The starting design was a 117-residue nanobody directed against the modifier of suppressor tRNAs from Tevenvirinae phages. All structures and outcomes were computed rather than measured, with binding judged from the predicted interfaces. Residues are numbered sequentially along each chain, not by an antibody scheme.

Target sequence: MKQQLTQDQFEDILFNPDLTVVQKDVSGHLEHTTYAYVYQGALAVYAAVRHITEAGTTYWKEAI

Starting nanobody: EVQLVESGGGLVQTGGSLRLSCTASGSISSFFAMGWYRQVPGTQYELVAGIYGYDSTKYEDSVKGRFTISRDNAKNTLYLQMNSLKPEDTGMYYCAGRIFGRPGASWGQGTQVTVSS

Structure prediction before any mutation:
């Protein structure tokens, strides 16, 4: 259900002016996750995610 | 409600420089992501440069190496330094930002940049 994204693909979603996006950040011990929830009407339909750890940064898209 | 106001646009010759400023009426730290967008009339907005998180940046390919986005939280201001300007950089430049946890984006009114041959 997760679709891997490149950094550019994640950023294209985050900065797309035609999308309704709600950002949420979650920080944990040695982790930081940014969710960009994309809405269609009143419903979030997917999230683009950036997950930062000591091992590196990964990006994906997942349906809600 | 946070308002964004752009300034610094103008007429400049090819090869010249301009610095755009975007000042927030509230705290600029309320924005997770901010960017500069440009539009030539009759076209869609395109992202020129964006800044998000702590220091993550994104640039449109045609401006890489020439434009620099930055923000100064103490001055509540987002900047776009534009160097080596070309006629194709001509357009209305808008500052926009997304506030943590809120839908949509806040937009400024725009500032015109015109690059002459």
């Amino acid at each position: 259900m997760k679709q891997q994204l490149t950094q550019d693909q994640f950023e294209d979603i985050l900065f797309n002016p035609d999308l309704t996006v709600v950002q949420k950040d979650v920080s944990g011990h040695l982790e930081h996750t940014t969710y960009a929830y994309v809405y269609q009407g009143a419903l979030a339909v997917y999230a683009a995610v950036r997950h930062i750890t000591e091992a590196g940064t990964t990006y994906w898209k997942e349906a809600i | 409600e946070v308002q964004l106001v752009e300034s610094g646009g103008g007429l400049v010759q090819t090869g010249g420089s301009l610095r755009l400023s975007c000042t927030a009426s509230g705290s600029i730290s309320s924005f997770f992501a901010m960017g500069w967008y440009r539009q030539v009339p009759g076209t869609q907005y395109e992202l020129v440069a964006g800044i998000y998180g702590y220091d993550s940046t994104k640039y449109e390919d045609s401006v890489k190496g020439r434009f620099t986005i930055s923000r100064d939280n103490a001055k509540n201001t987002l900047y776009l330094q534009m160097n080596s300007l070309k006629p194709e950089d001509t357009g209305m430049y808008y500052c926009a930002g997304r506030i943590f946890g809120r839908p949509g984006a806040s937009w400024g009114q725009g500032t015109q940049v015109t690059v002459s041959s």

The nanobody sat across a target helix and the loop and strand that followed it. Its Phe32, Ala33, Leu47 and Tyr52 gathered around the helix residues Leu14 and Phe15, while its Lys58 faced the acidic Asp8, Glu11 and Asp12. The binder's Ser56 hydrogen-bonded to target Arg50, and the framework residues Tyr37 and Trp107 touched target Pro17. CDR3 ran along the target strand, with its Arg98 bonded to backbone nearby. Each mutant was made from, and compared with, the best design so far, termed the template.

## Lys58Arg/Gly104Asp

In the binder's CDR2, Lys58 formed salt bridges with target Asp8, Glu11 and Asp12, whereas Gly104 in CDR3 only grazed target Thr20 and Val21. Carrying Lys58Arg/Gly104Asp, the binder was predicted to interact more strongly with the target, and this mutant became the template.

Arg58 kept the salt bridges to Glu11 and Asp12 and hydrogen-bonded to the backbone of Asp8, while Asp104 made no consistent contact. Arginine's broad guanidinium group may suit a cluster of acids, but neither substitution was tested alone, so the credit could not be assigned.

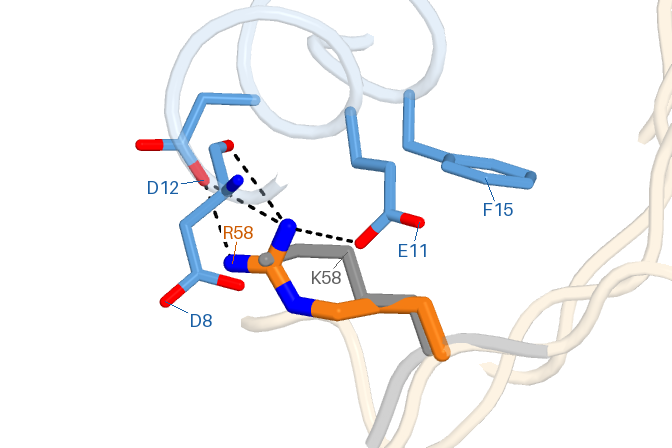
Lys58Arg near target Asp8, Glu11 and Asp12, with the old side chain in gray, the new one in orange and target residues in blue. In every panel, a dashed line is a polar contact in that particular model; the text goes by what most predictions agree on, which may be fewer bonds.

## Ala33Ile

The methyl group of Ala33, in CDR1, rested against target Leu14 and Phe15. Scoring placed Ala33Ile far below the template in predicted binding. No reliable complex was obtained. Although isoleucine is hydrophobic, its branched side chain probably needed more room than the site offered.

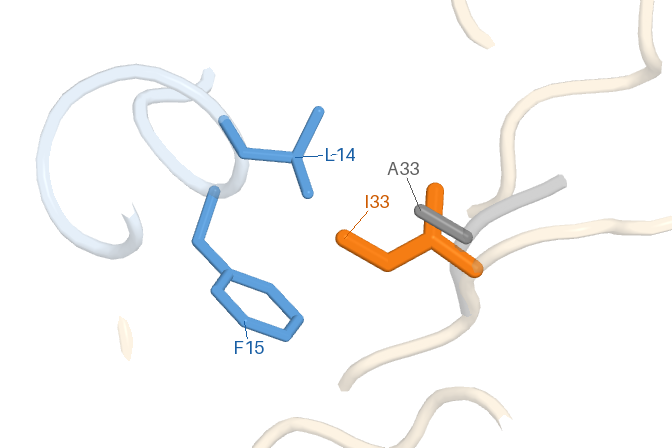
Ala33Ile beside target Leu14 and Phe15.

## Tyr52Glu

Tyr52, in CDR2, hydrogen-bonded to target Glu11 and lay against Leu14, Phe15 and Arg50. Relative to the template, Tyr52Glu seemed to disfavor complex formation in the prediction.

Glu52 still touched Leu14 and Phe15 and formed a salt bridge with Arg50, but it brought a negative charge close to Glu11, and the binder's Ser56 lost its bond to Arg50. Repulsion and the lost hydrogen bonds plausibly outweighed the new ion pair.

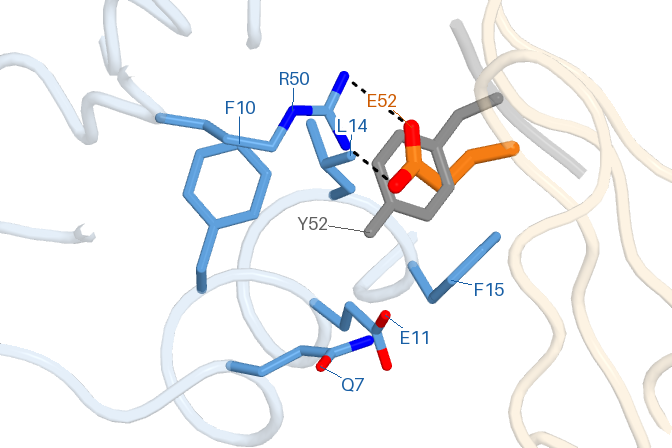
Tyr52Glu among target Glu11, Leu14, Phe15 and Arg50.

## Phe32Asn

The ring of Phe32, in CDR1, contacted both Leu14 on the target helix and Gln23 on the strand. With Phe32Asn, the predicted interaction was much weaker than that of the template, and the binder could not be placed with confidence. A small polar amide was presumably a poor replacement for the nonpolar surface covering Leu14.

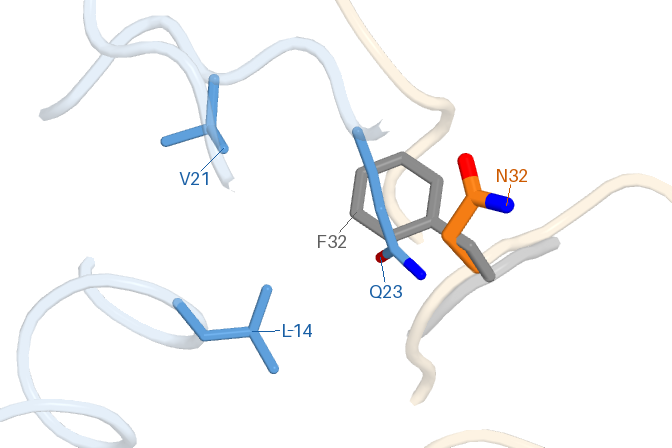
Phe32Asn overlaid on the template's pose, near target Leu14, Val21 and Gln23.

## Gly50His

Gly50, in CDR2, made only marginal contact with target Phe15. Predicted binding for Gly50His fell well below that of the template, and no dependable binding mode emerged. The absence of a side chain may itself have been useful, leaving space for Phe15 that an imidazole ring would fill.

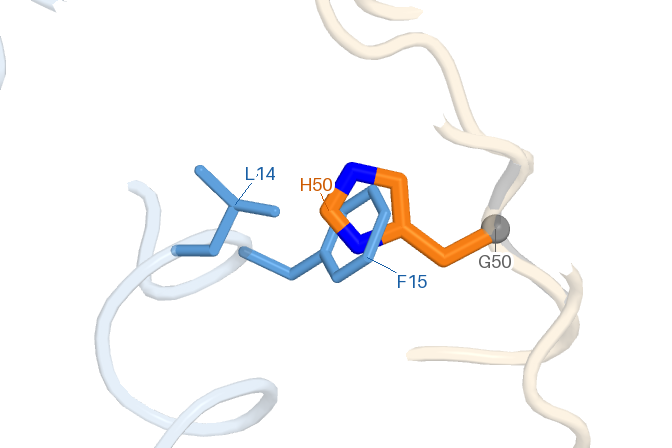
Gly50His overlaid on the template's pose, beside target Leu14 and Phe15.

## Met34Arg

Met34, in CDR1, was likewise only just in reach of target Phe15. Met34Arg was predicted to disfavor complex formation strongly, leaving the binder's position uncertain. Interface contacts did not explain this. The residue usually points into the core of a nanobody, where a charge could have disturbed the support for CDR1.

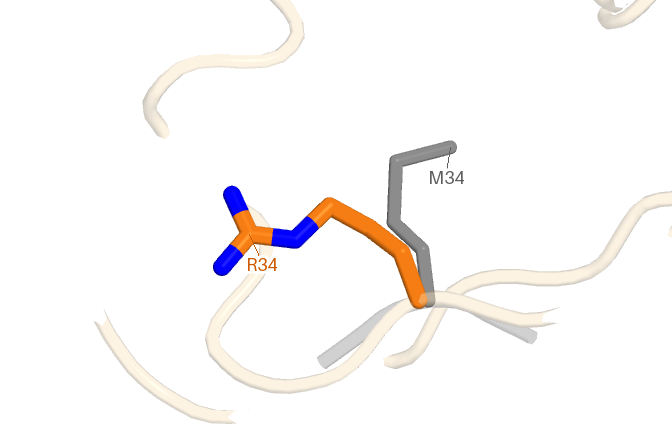
Met34Arg overlaid on the template's pose, with no target residue close enough to be drawn.

## Tyr52Asn

Here the binder's Tyr52, which bonded to target Glu11 and covered Leu14 and Phe15, was exchanged for a neutral amide. Carrying Tyr52Asn, the binder had a far weaker predicted interaction than the template, with no well-defined complex. Asparagine was probably too short to replace the ring and its hydroxyl, and it lacked the charge that had let glutamate pair with target Arg50.

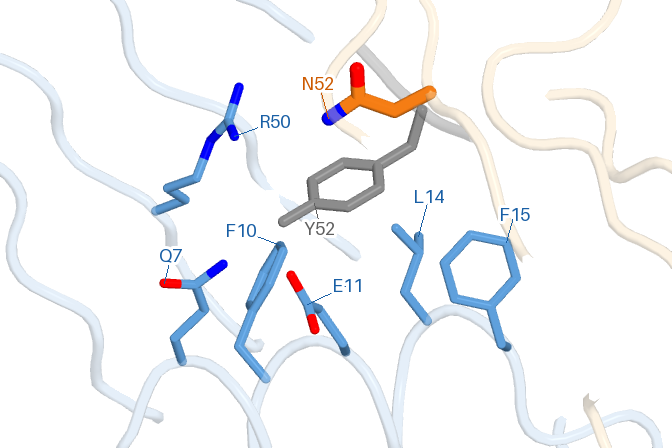
Tyr52Asn overlaid on the template's pose, among target Glu11, Leu14, Phe15 and Arg50.

## Phe32Ser/Ala33Leu

These CDR1 neighbors both touched target Leu14, with Phe32 also reaching Gln23 and Ala33 reaching Phe15. Scoring put Phe32Ser/Ala33Leu far beneath the template in predicted binding, and the complex could not be modelled reliably. Either the lost ring or the added bulk could have been responsible, given the earlier single substitutions at these positions.

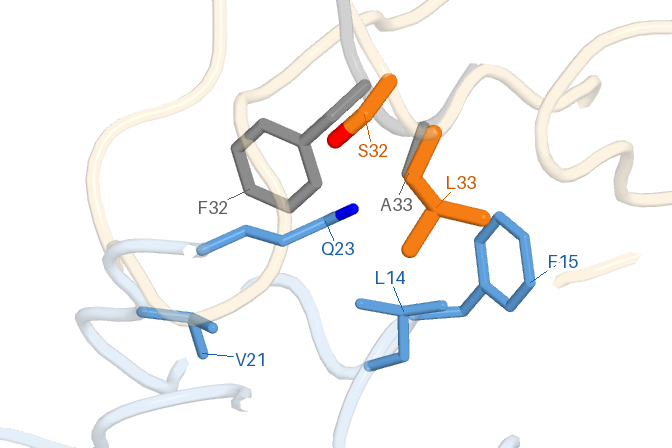
Phe32Ser/Ala33Leu overlaid on the template's pose, near target Leu14, Phe15, Val21 and Gln23.

## Arg58Tyr

The binder's Arg58 paired with target Glu11 and Asp12 and bonded to the backbone of Asp8. Relative to the template, Arg58Tyr appeared to disfavor the predicted complex heavily, and no credible arrangement was found. Tyrosine can donate a hydrogen bond, but this acidic face of the helix probably called for the positive charge that lysine and arginine share.

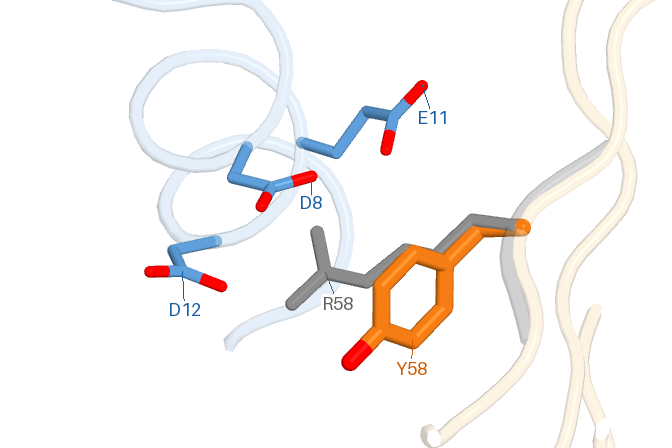
Arg58Tyr overlaid on the template's pose, facing target Asp8, Glu11 and Asp12.

## Tyr52Arg

The binder's Tyr52 lay between target Glu11 and Arg50, with its ring against Leu14 and Phe15. With Tyr52Arg, the computed interaction was much weaker than the template's, and the binder found no settled position. Although arginine might have paired with Glu11, it would also have approached the like charge of Arg50 while fitting the hydrophobic residues less well.

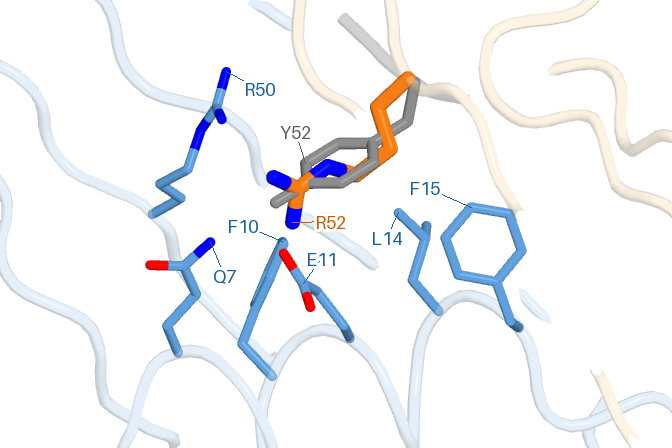
Tyr52Arg overlaid on the template's pose, among target Glu11, Leu14, Phe15 and Arg50.

## Phe32Asp

This substitution put an acid in place of the CDR1 ring that spanned target Leu14 and Gln23. Phe32Asp scored far below the template in predicted binding.

A complex was still modelled, but Asp32 made no sustained contact in it. The binder's Ala33 lost Leu14 and its Ser56 lost Arg50, while Phe100 gained contact with Leu14 and Arg58 exchanged its backbone bond to Asp8 for a salt bridge. These shifts suggested that the ring had helped to seat its neighbors as well as covering Leu14.

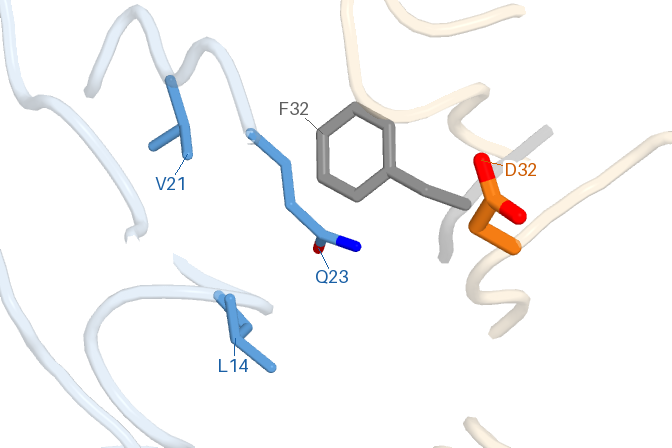
Phe32Asp near target Leu14, Val21 and Gln23.

## Phe32Arg

The binder's Phe32, lying against target Leu14 and Gln23, was next replaced by a long, basic residue. In the prediction, Phe32Arg strongly disfavored complex formation and gave no trustworthy structure of the pair. Since neutral, acidic and basic replacements had all fared poorly, the likely common cause was loss of the hydrophobic ring.

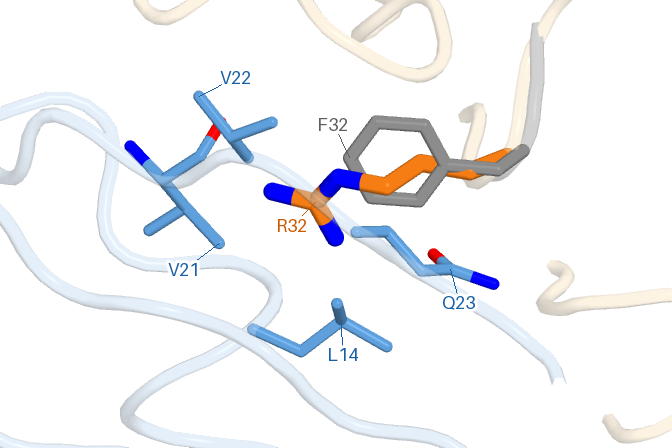
Phe32Arg overlaid on the template's pose, near target Leu14, Val21, Val22 and Gln23.

## Phe32Thr/Arg58Asn

In the template, Phe32 contacted target Leu14 and Gln23, and Arg58 engaged Asp8, Glu11 and Asp12. Carrying Phe32Thr/Arg58Asn, the binder was expected to interact far more weakly, and its placement was unresolved. The mutant lacked both the ring and the positive charge. Each loss had been costly in other mutants, but their shares here could not be separated.

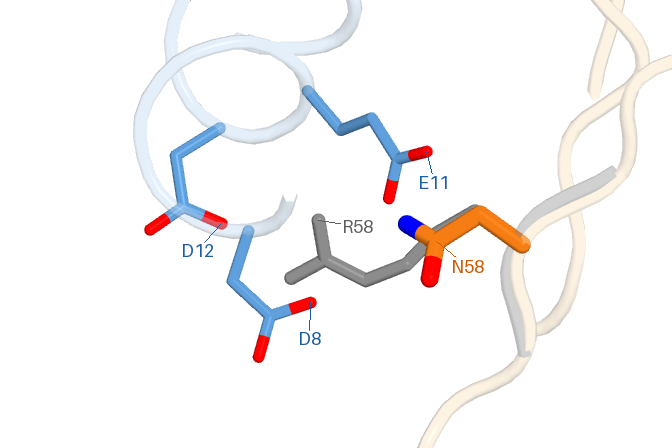
The Arg58Asn substitution overlaid on the template's pose, facing target Asp8, Glu11 and Asp12.

## Ala105Met

Ala105, in CDR3, had no persistent contact with the target. Scoring placed Ala105Met above the template in predicted binding, and the substitution was carried forward.

Met105 reached target Pro17, a loop residue also contacted by the binder's Trp107. The longer, flexible side chain probably buried more of the proline's nonpolar ring, and it did so without costing any existing contact.

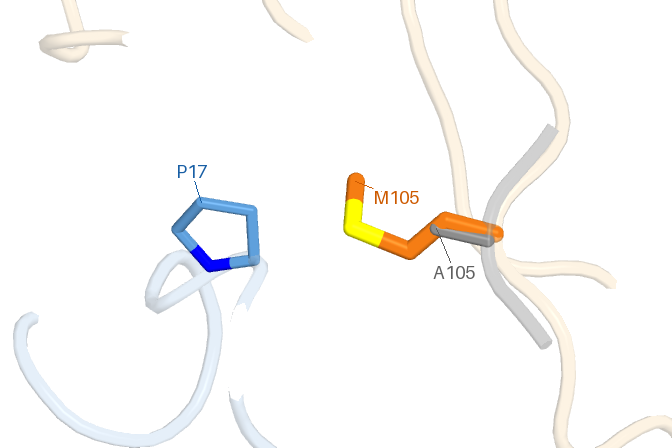
Ala105Met beside target Pro17.

## Phe100Asn

Phe100, in CDR3, rested against Gln23 on the target strand. Relative to the template, Phe100Asn was predicted to favor complex formation, and this mutant became the new template.

Asn100 hydrogen-bonded to the backbone of Gln23. The binder's Pro103 also gained a backbone hydrogen bond with Thr20, its Phe32 reached Val21, and its Arg58 settled against Asp8. A strand edge offers polar backbone groups, and a small amide may have suited them better than a bulky ring, allowing CDR3 to lie closer.

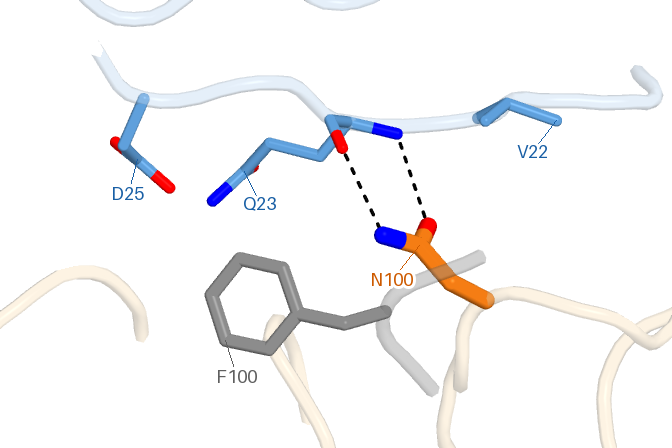
Phe100Asn beside target Val22, Gln23 and Asp25.

## Tyr52Phe

In this template, Tyr52 touched target Phe10, Glu11, Leu14, Phe15 and Arg50 and hydrogen-bonded to Glu11. With Tyr52Phe, which removed only the hydroxyl, the predicted interaction was much weaker.

Phe52 remained against Glu11, Leu14 and Phe15 but lost the hydrogen bond and the contacts with Phe10 and Arg50. The binder's Ser56 also lost Arg50, its Phe32 lost Val21, and its Arg58 no longer lay against Asp8. The position thus seemed to need a well-placed polar group as well as nonpolar surface. This might explain why glutamate, which paired with Arg50, had cost less in the earlier template.

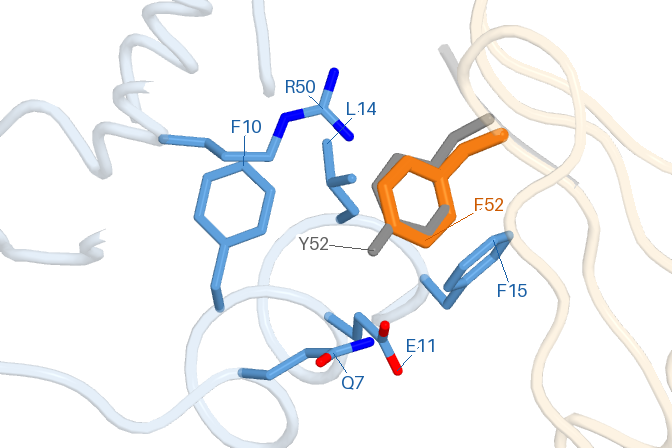
Tyr52Phe among target Phe10, Glu11, Leu14, Phe15 and Arg50.

## Arg98Lys

Arg98, in CDR3, hydrogen-bonded to the backbone of target Leu14, Asn16 and Leu19 and lay against Val21. Scoring ranked Arg98Lys below the template in predicted binding.

Lys98 only brushed those residues, and the binder's Ala33 lost contact with Leu14, although its Arg58 gained a salt bridge with Asp8. Because the charge was conserved, the difference probably lay in geometry: a guanidinium group can reach several backbone carbonyls at once more readily than lysine's single amine.

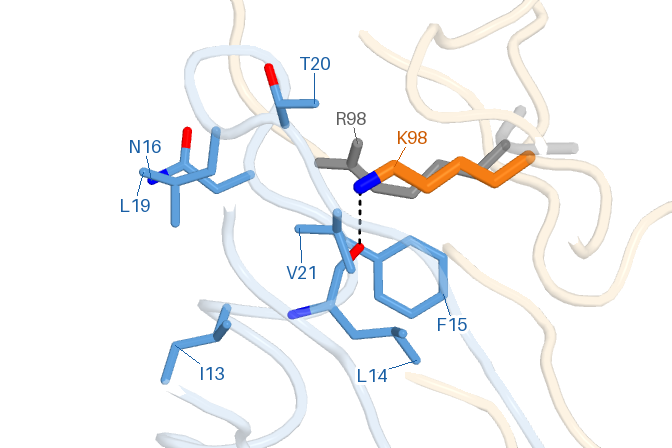
Arg98Lys near target Leu14, Asn16, Leu19 and Val21.

## The final design and the target's preferences

The best design carried Lys58Arg/Phe100Asn/Gly104Asp/Ala105Met. It was predicted to bind far better than the starting nanobody, with a confidently modelled interface.

Final nanobody: EVQLVESGGGLVQTGGSLRLSCTASGSISSFFAMGWYRQVPGTQYELVAGIYGYDSTRYEDSVKGRFTISRDNAKNTLYLQMNSLKPEDTGMYYCAGRINGRPDMSWGQGTQVTVSS

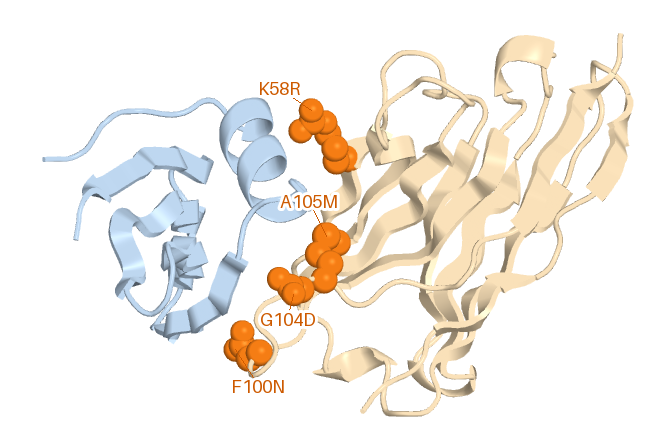
The final complex, with the target in pale blue, the binder in pale orange and the side chains that differ from the start as orange spheres.

The predictions favored a close hydrophobic fit around target Leu14 and Phe15, with phenylalanine at binder position 32, alanine at 33 and glycine at 50. At position 52 they favored tyrosine, whose ring covered this patch while its hydroxyl could bond to target Glu11. Around that center, they favored a positive charge at 58 facing the acidic helix (arginine in the best design), arginine at 98 for the backbone at the end of the helix and in the loop, a small amide at 100 for the strand edge, and a longer nonpolar side chain at 105 to reach target Pro17. Asp104 had no demonstrated role.

The predictions argued against polar or charged residues at binder position 32, added bulk at 33 or 50, arginine in place of Met34, and loss of the charge at 58. Even conservative exchanges were disfavored where they removed specific hydrogen bonds, as with phenylalanine at 52 and lysine at 98.